# Substitutions in a nanobody against a Caudoviricetes coil containing protein

The target is a coil containing protein from unclassified Caudoviricetes.

Target sequence: MITRVSVEFKQGVKVLKKGVSTLEKLESALCKIMCEEKALIYRESLQNGNTLSGIVVDSERRIKLTVKPLHN

Starting nanobody, numbered sequentially along the chain: DVQLVESGGGSVQAGGSLRLSCAASGKTSLINLMGWFRQAPGKEREGVAAGDVTFGETYYADSVKGRFTVSLDNAENTVYLQMNSLKPEDTALYYCAADRFPFEDWTGPEFWDYWGQGTQVTVSS

Every structure and outcome here comes from a computational prediction, with nothing measured in the lab.

## Trial 1: E104P

E104P, in the nanobody's CDR3 loop, makes predicted binding far weaker. E104 forms a salt bridge with target R4 and rests against target V20, with which it also shares a backbone-to-backbone hydrogen bond. Proline has no charge, lacks a backbone NH and restricts the shape of the loop, so it could disturb all of these at once. The variant cannot be placed reliably on the target, and the starting nanobody remains the working design.

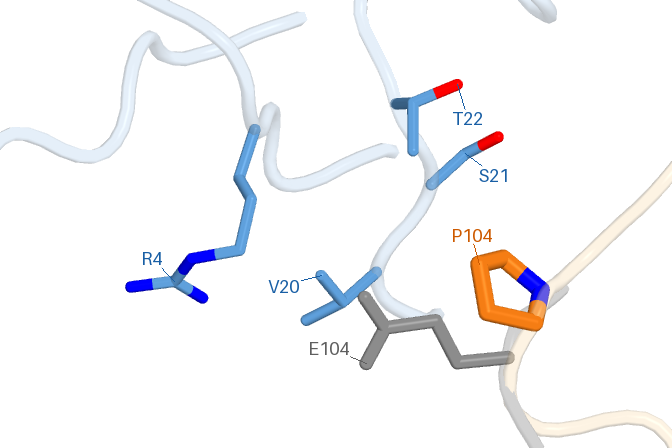
E104P is shown with the old side chain in gray, the new one in orange, and target R4, V20, S21 and T22 in blue. Each close-up shows one of several predicted models, with close polar atoms joined by dashes; the discussion ignores those that don't recur across predictions.

## Trial 2: L30F

L30F, in CDR1, brings a predicted gain. Leucine only grazes target I33, a helix residue, whereas the larger phenylalanine settles against it. Better contact between these nonpolar side chains probably outweighs the loss of a backbone hydrogen bond from binder I31 to target K32. L30F joins the working design.

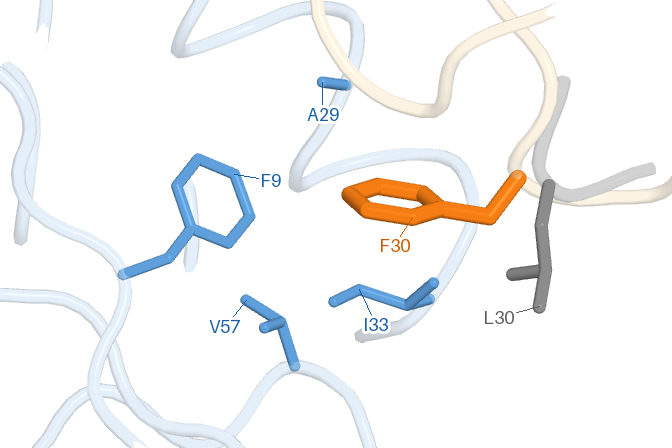
L30F is shown beside target F9, A29, I33 and V57.

## Trial 3: F111Y

The CDR3 substitution F111Y underperforms in silico and is dropped. Tyrosine keeps the backbone hydrogen bond that F111 makes to target K17, and adds contact with target L16, K17 and K18. Elsewhere, binder I31 regains its bond to target K32, but binder D52 loses a salt bridge with target K25. That lost charge pair may be the cost, though the contacts do not settle the matter. Touching more of the target does not guarantee an improvement.

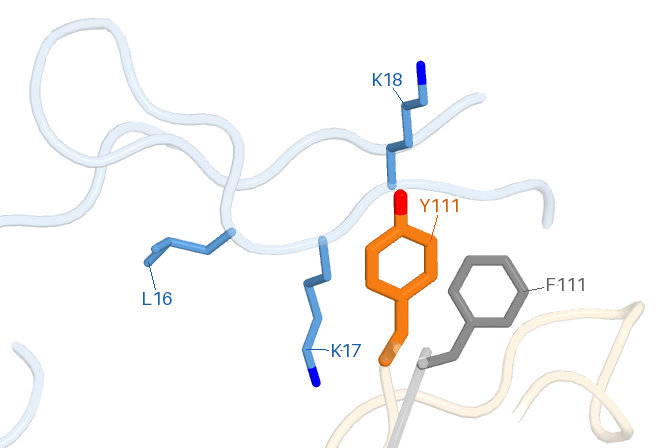
F111Y appears with target L16, K17 and K18.

## Trial 4: Y59F

Y59F, in CDR2, is predicted to be harmless but brings no gain. Removing the tyrosine hydroxyl removes a hydrogen bond to target K25 and leaves the ring only in marginal contact with it. That bond seems dispensable, perhaps because acidic binder residues also engage K25. The working design keeps Y59.

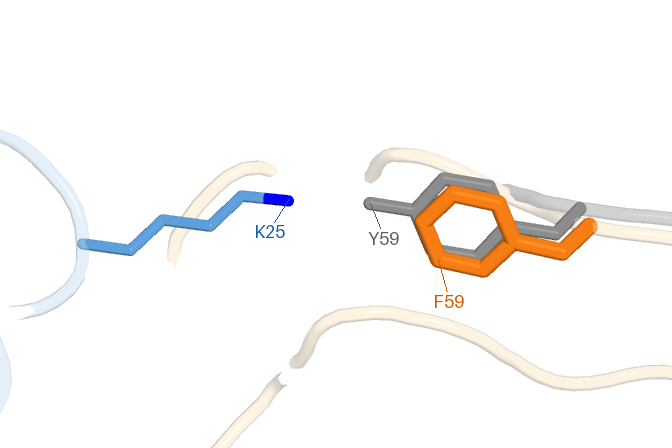
Y59F is drawn next to target K25.

## Trial 5: F55P

F55P, also in CDR2, causes a large predicted loss and is discarded. The F55 ring lies across target E24, K25 and S28 on the helix, a reminder that charged and polar residues also offer carbon atoms for packing. Proline removes that broad ring and may also bend the loop. No dependable complex emerges, so the two effects cannot be separated.

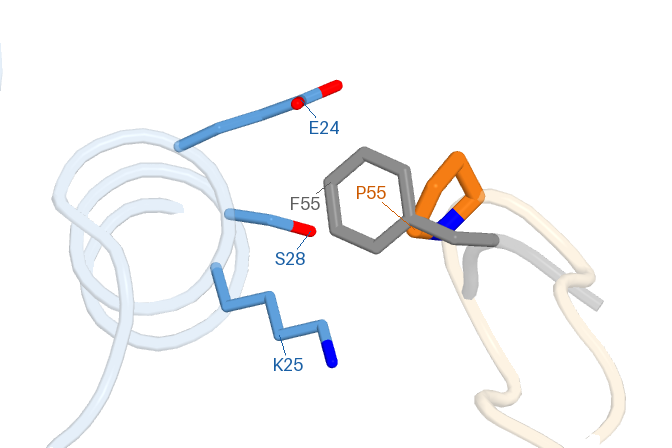
F55P is shown with target E24, K25 and S28.

## Trial 6: E104N

With E104N, predicted binding is far weaker, and E104 stays. Unlike proline, asparagine could in principle preserve the backbone pairing with target V20, yet this variant also lacks a reliable bound position. Asparagine is neutral and shorter than glutamate, so it cannot replace the salt bridge to target R4. This suggests that the side chain's charge, its reach or both are important.

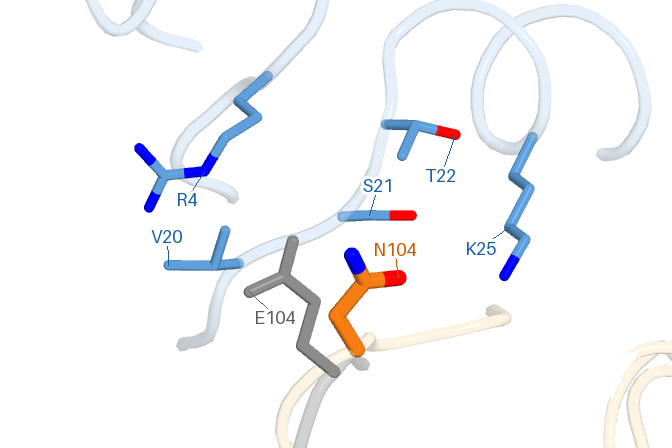
E104N appears among target R4, V20, S21, T22 and K25.

## Trial 7: F55D

F55D is expected to hurt badly and is not kept. A short acid replaces the ring that covers target E24, K25 and S28, and the nanobody's placement becomes too uncertain to read new contacts. Repulsion from E24 is possible, but loss of the ring's packing is the simpler inference because it fits proline as well.

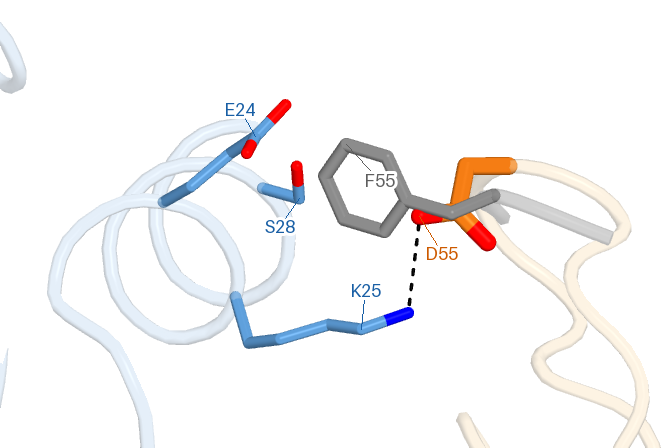
F55D is drawn with target E24, K25 and S28.

## Trial 8: E104P

E104P, now made in the design carrying L30F, again gives a large predicted loss. As before, no trustworthy complex forms in the prediction. The improved CDR1 packing apparently cannot compensate for disturbing the hold on target R4 and V20, and the working design is unchanged.

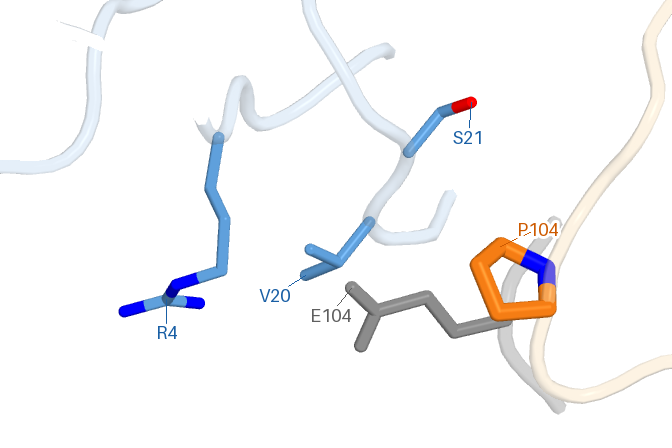
E104P is shown near target R4, V20 and S21.

## Trial 9: F111N

F111N outperforms the working design in silico and is carried forward alongside L30F. Asparagine retains the backbone hydrogen bond to target K17 and also lies against that residue. A small polar side chain may suit this lysine-bearing strand better than either aromatic ring. The contacts alone do not explain the gain, since tyrosine also leans on K17 and fares worse.

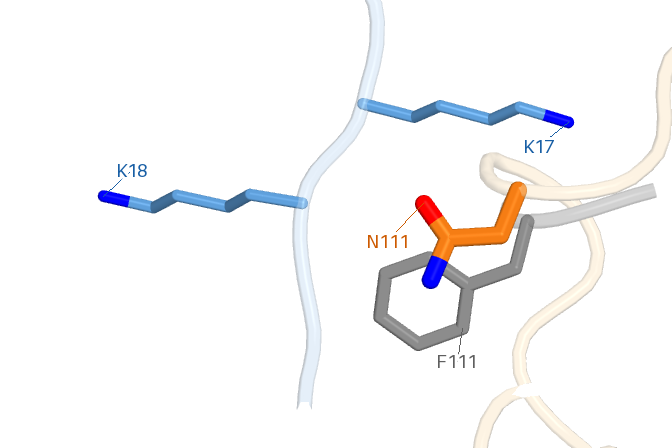
F111N appears beside target K17 and K18.

## Trial 10: N32S

N32S, in CDR1, is predicted to be harmful. Serine still hydrogen bonds to target K32, but lacks asparagine's packing against it. Binder F30 also loses its contact with target I33, and two salt bridges disappear: binder D1 with target R61, and binder K27 with target E60.

New contacts do not make up the difference. Binder I31 bonds to target K32, binder F103 reaches target V7, and binder N111 bonds to the backbone of target K18. Such scattered changes suggest that the shorter side chain lets the nanobody shift. N32 stays.

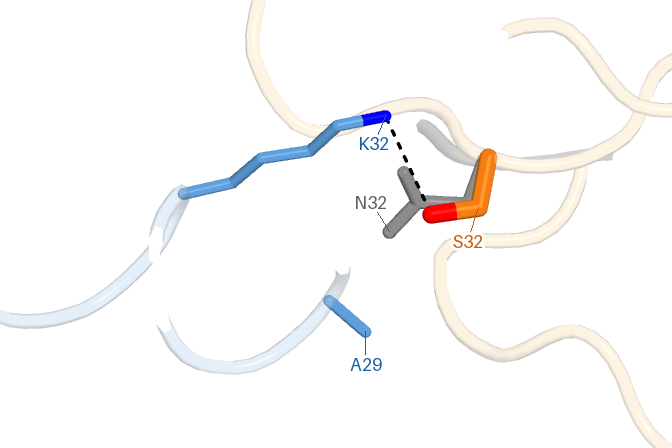
N32S is shown with target A29 and K32.

## Trial 11: F55D

F55D, repeated with F111N in place, makes predicted binding weaker, though the drop is less severe than in trial 7. This time the contacts can be read. D55 forms a salt bridge with target K25, while the ring's packing on the helix is gone and binder T54 loses its hydrogen bond to target K32. Even a complementary charge appears to be a poor exchange for the aromatic surface, so F55 is retained. The size of a penalty can depend on the rest of the binder.

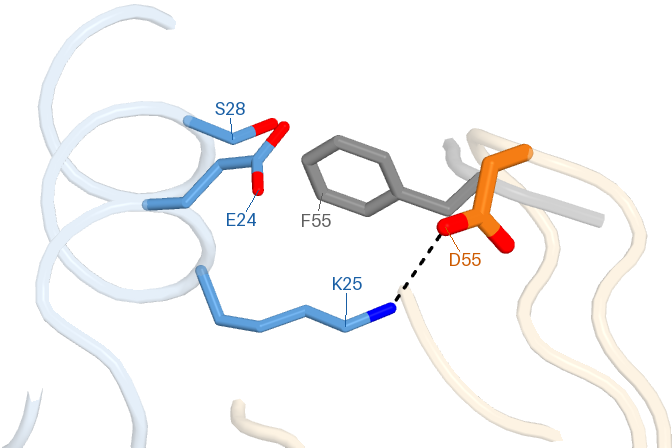
F55D appears alongside target E24, K25 and S28.

## Trial 12: F30S

F30S produces a predicted loss and is set aside. Where phenylalanine sits firmly against target I33, the small, polar serine only brushes K32 and I33. The salt bridges to target E60 and R61 are lost, binder F103 trades target F9 for V7, and binder N111 gains a bond to the backbone of target K18. The resemblance to N32S suggests that CDR1 packing helps to position other parts of the nanobody.

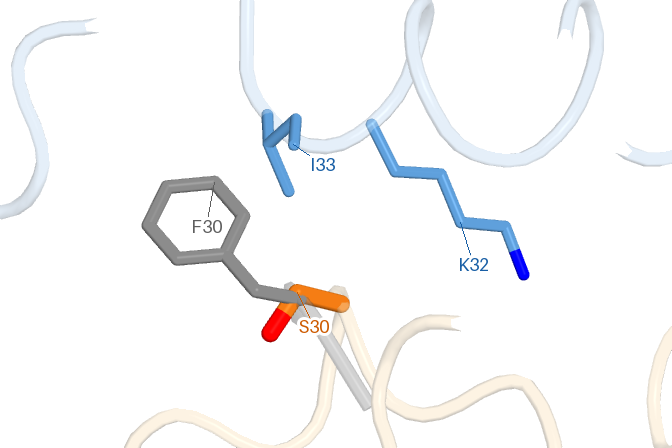
F30S is drawn beside target K32 and I33.

## Trial 13: F30I

F30I also underperforms in silico. Isoleucine is nonpolar, but it loses the contact with target I33 and only skims K32. The salt bridges to target E60 and R61 vanish again, while the contacts gained with N32S reappear. Since leucine, serine and isoleucine all trail phenylalanine, this position probably needs the ring's reach or flat shape, beyond simple hydrophobicity. F30 stays.

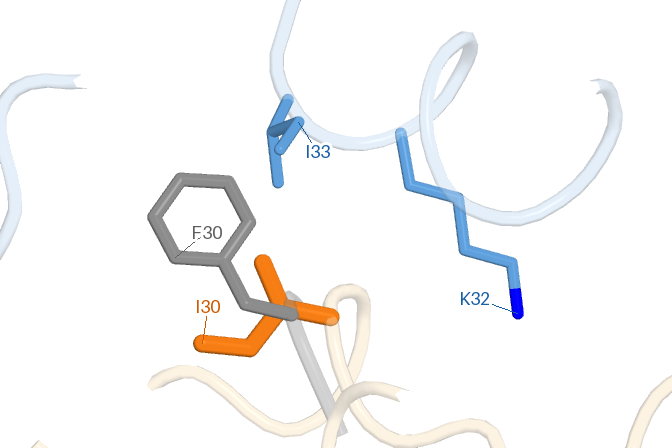
F30I is shown with target K32 and I33.

## Trial 14: D113W

D113W, in CDR3, is predicted to be very harmful and is rejected. Aspartate forms a salt bridge with target K17, which tryptophan replaces with packing against target K17 and I63. The bridges to target E60 and R61 also break, although binder D1 gains a hydrogen bond to target S59, and binder F30 and I31 gain contacts with target K32. The lost charge pairing is a likely cause, and the bulky ring may also displace its neighbors.

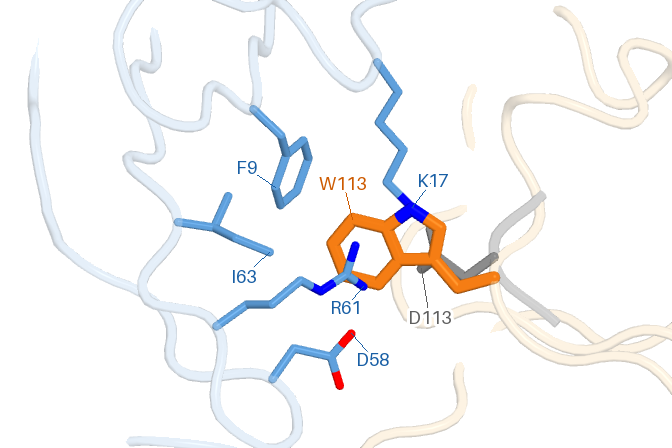
D113W appears among target F9, K17, D58, R61 and I63.

## Trial 15: F103Y

F103Y, in CDR3, leaves predicted binding about the same. Phenylalanine contacts target F9, K17, K18 and G19 on the strands, and tyrosine keeps only K17 and G19. The bridges to target E60 and R61 are lost, as is the contact of binder F101 with target A29. In return, binder F30, D52 and D105 gain packing against target K32, K25 and G19, respectively.

These changes may roughly cancel, which cautions against blaming earlier losses on the E60 and R61 bridges alone. The working design keeps F103.

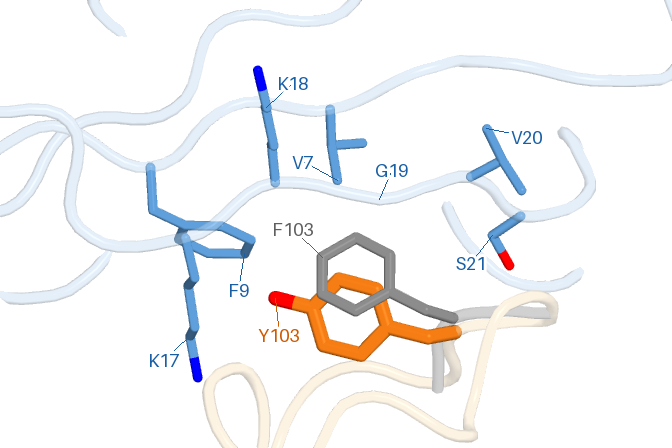
F103Y is shown with target V7, F9 and the stretch from K17 to S21.

## Trial 16: P102M

P102M, in CDR3, makes predicted binding stronger and enters the working design. Methionine keeps both of proline's interactions, a backbone hydrogen bond to target S21 and packing against target K25. The differences lie elsewhere: binder T54 moves its hydrogen bond from target K32 to S28 and nestles against that serine, while binder R100 gains contact with target F9. Releasing proline's backbone constraint may let the loops settle better, although the local contacts do not explain the gain.

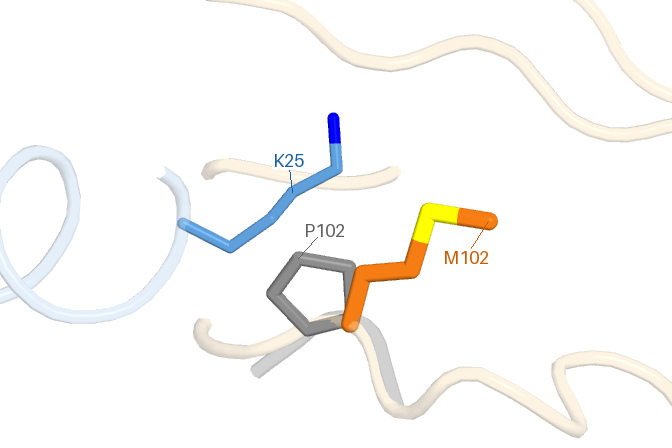
P102M is drawn next to target K25.

## The resulting design

The best design overall carries L30F, F111N and P102M. Its predicted binding is far stronger than that of the starting nanobody, and its interface is modelled with confidence.

Final sequence: DVQLVESGGGSVQAGGSLRLSCAASGKTSFINLMGWFRQAPGKEREGVAAGDVTFGETYYADSVKGRFTVSLDNAENTVYLQMNSLKPEDTALYYCAADRFMFEDWTGPENWDYWGQGTQVTVSS

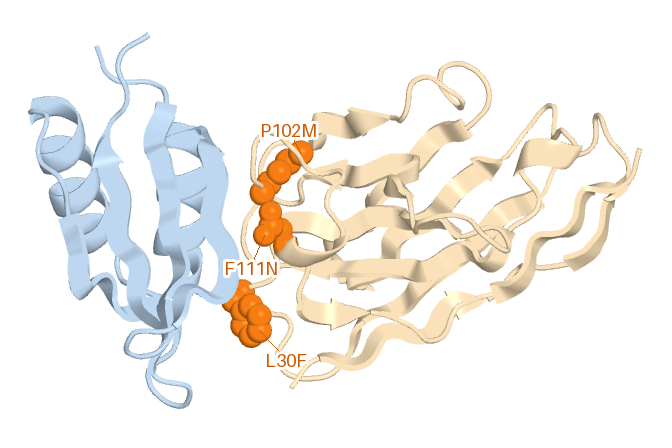
The whole final complex is shown with the target in pale blue, the binder in pale orange, and the side chains from L30F, F111N and P102M as orange spheres.

## What this target wants from a binder

Along the target's strands, the predictions favor acidic CDR3 residues facing basic ones. Binder E104 pairs with target R4 while bonding to the V20 backbone, and binder D113 pairs with target K17. Binder D99 and R100 add salt bridges to target K17 and D58, and binder F101 covers a largely nonpolar patch including target V7, F9, L26 and A29, though no trial tests those positions.

Against the target's helical surface, the predictions favor phenylalanine at binder positions 30 and 55, and asparagine over serine at 32. Elsewhere in the binder they prefer methionine to proline at 102, and asparagine to an aromatic ring at 111. A ring hydroxyl makes little difference at 59 or 103.

The predictions argue against removing the binder's acids at 104 and 113, shrinking its side chains at 30 and 32, or exchanging its F55 ring for proline or aspartate, even when the replacement makes a new contact of its own.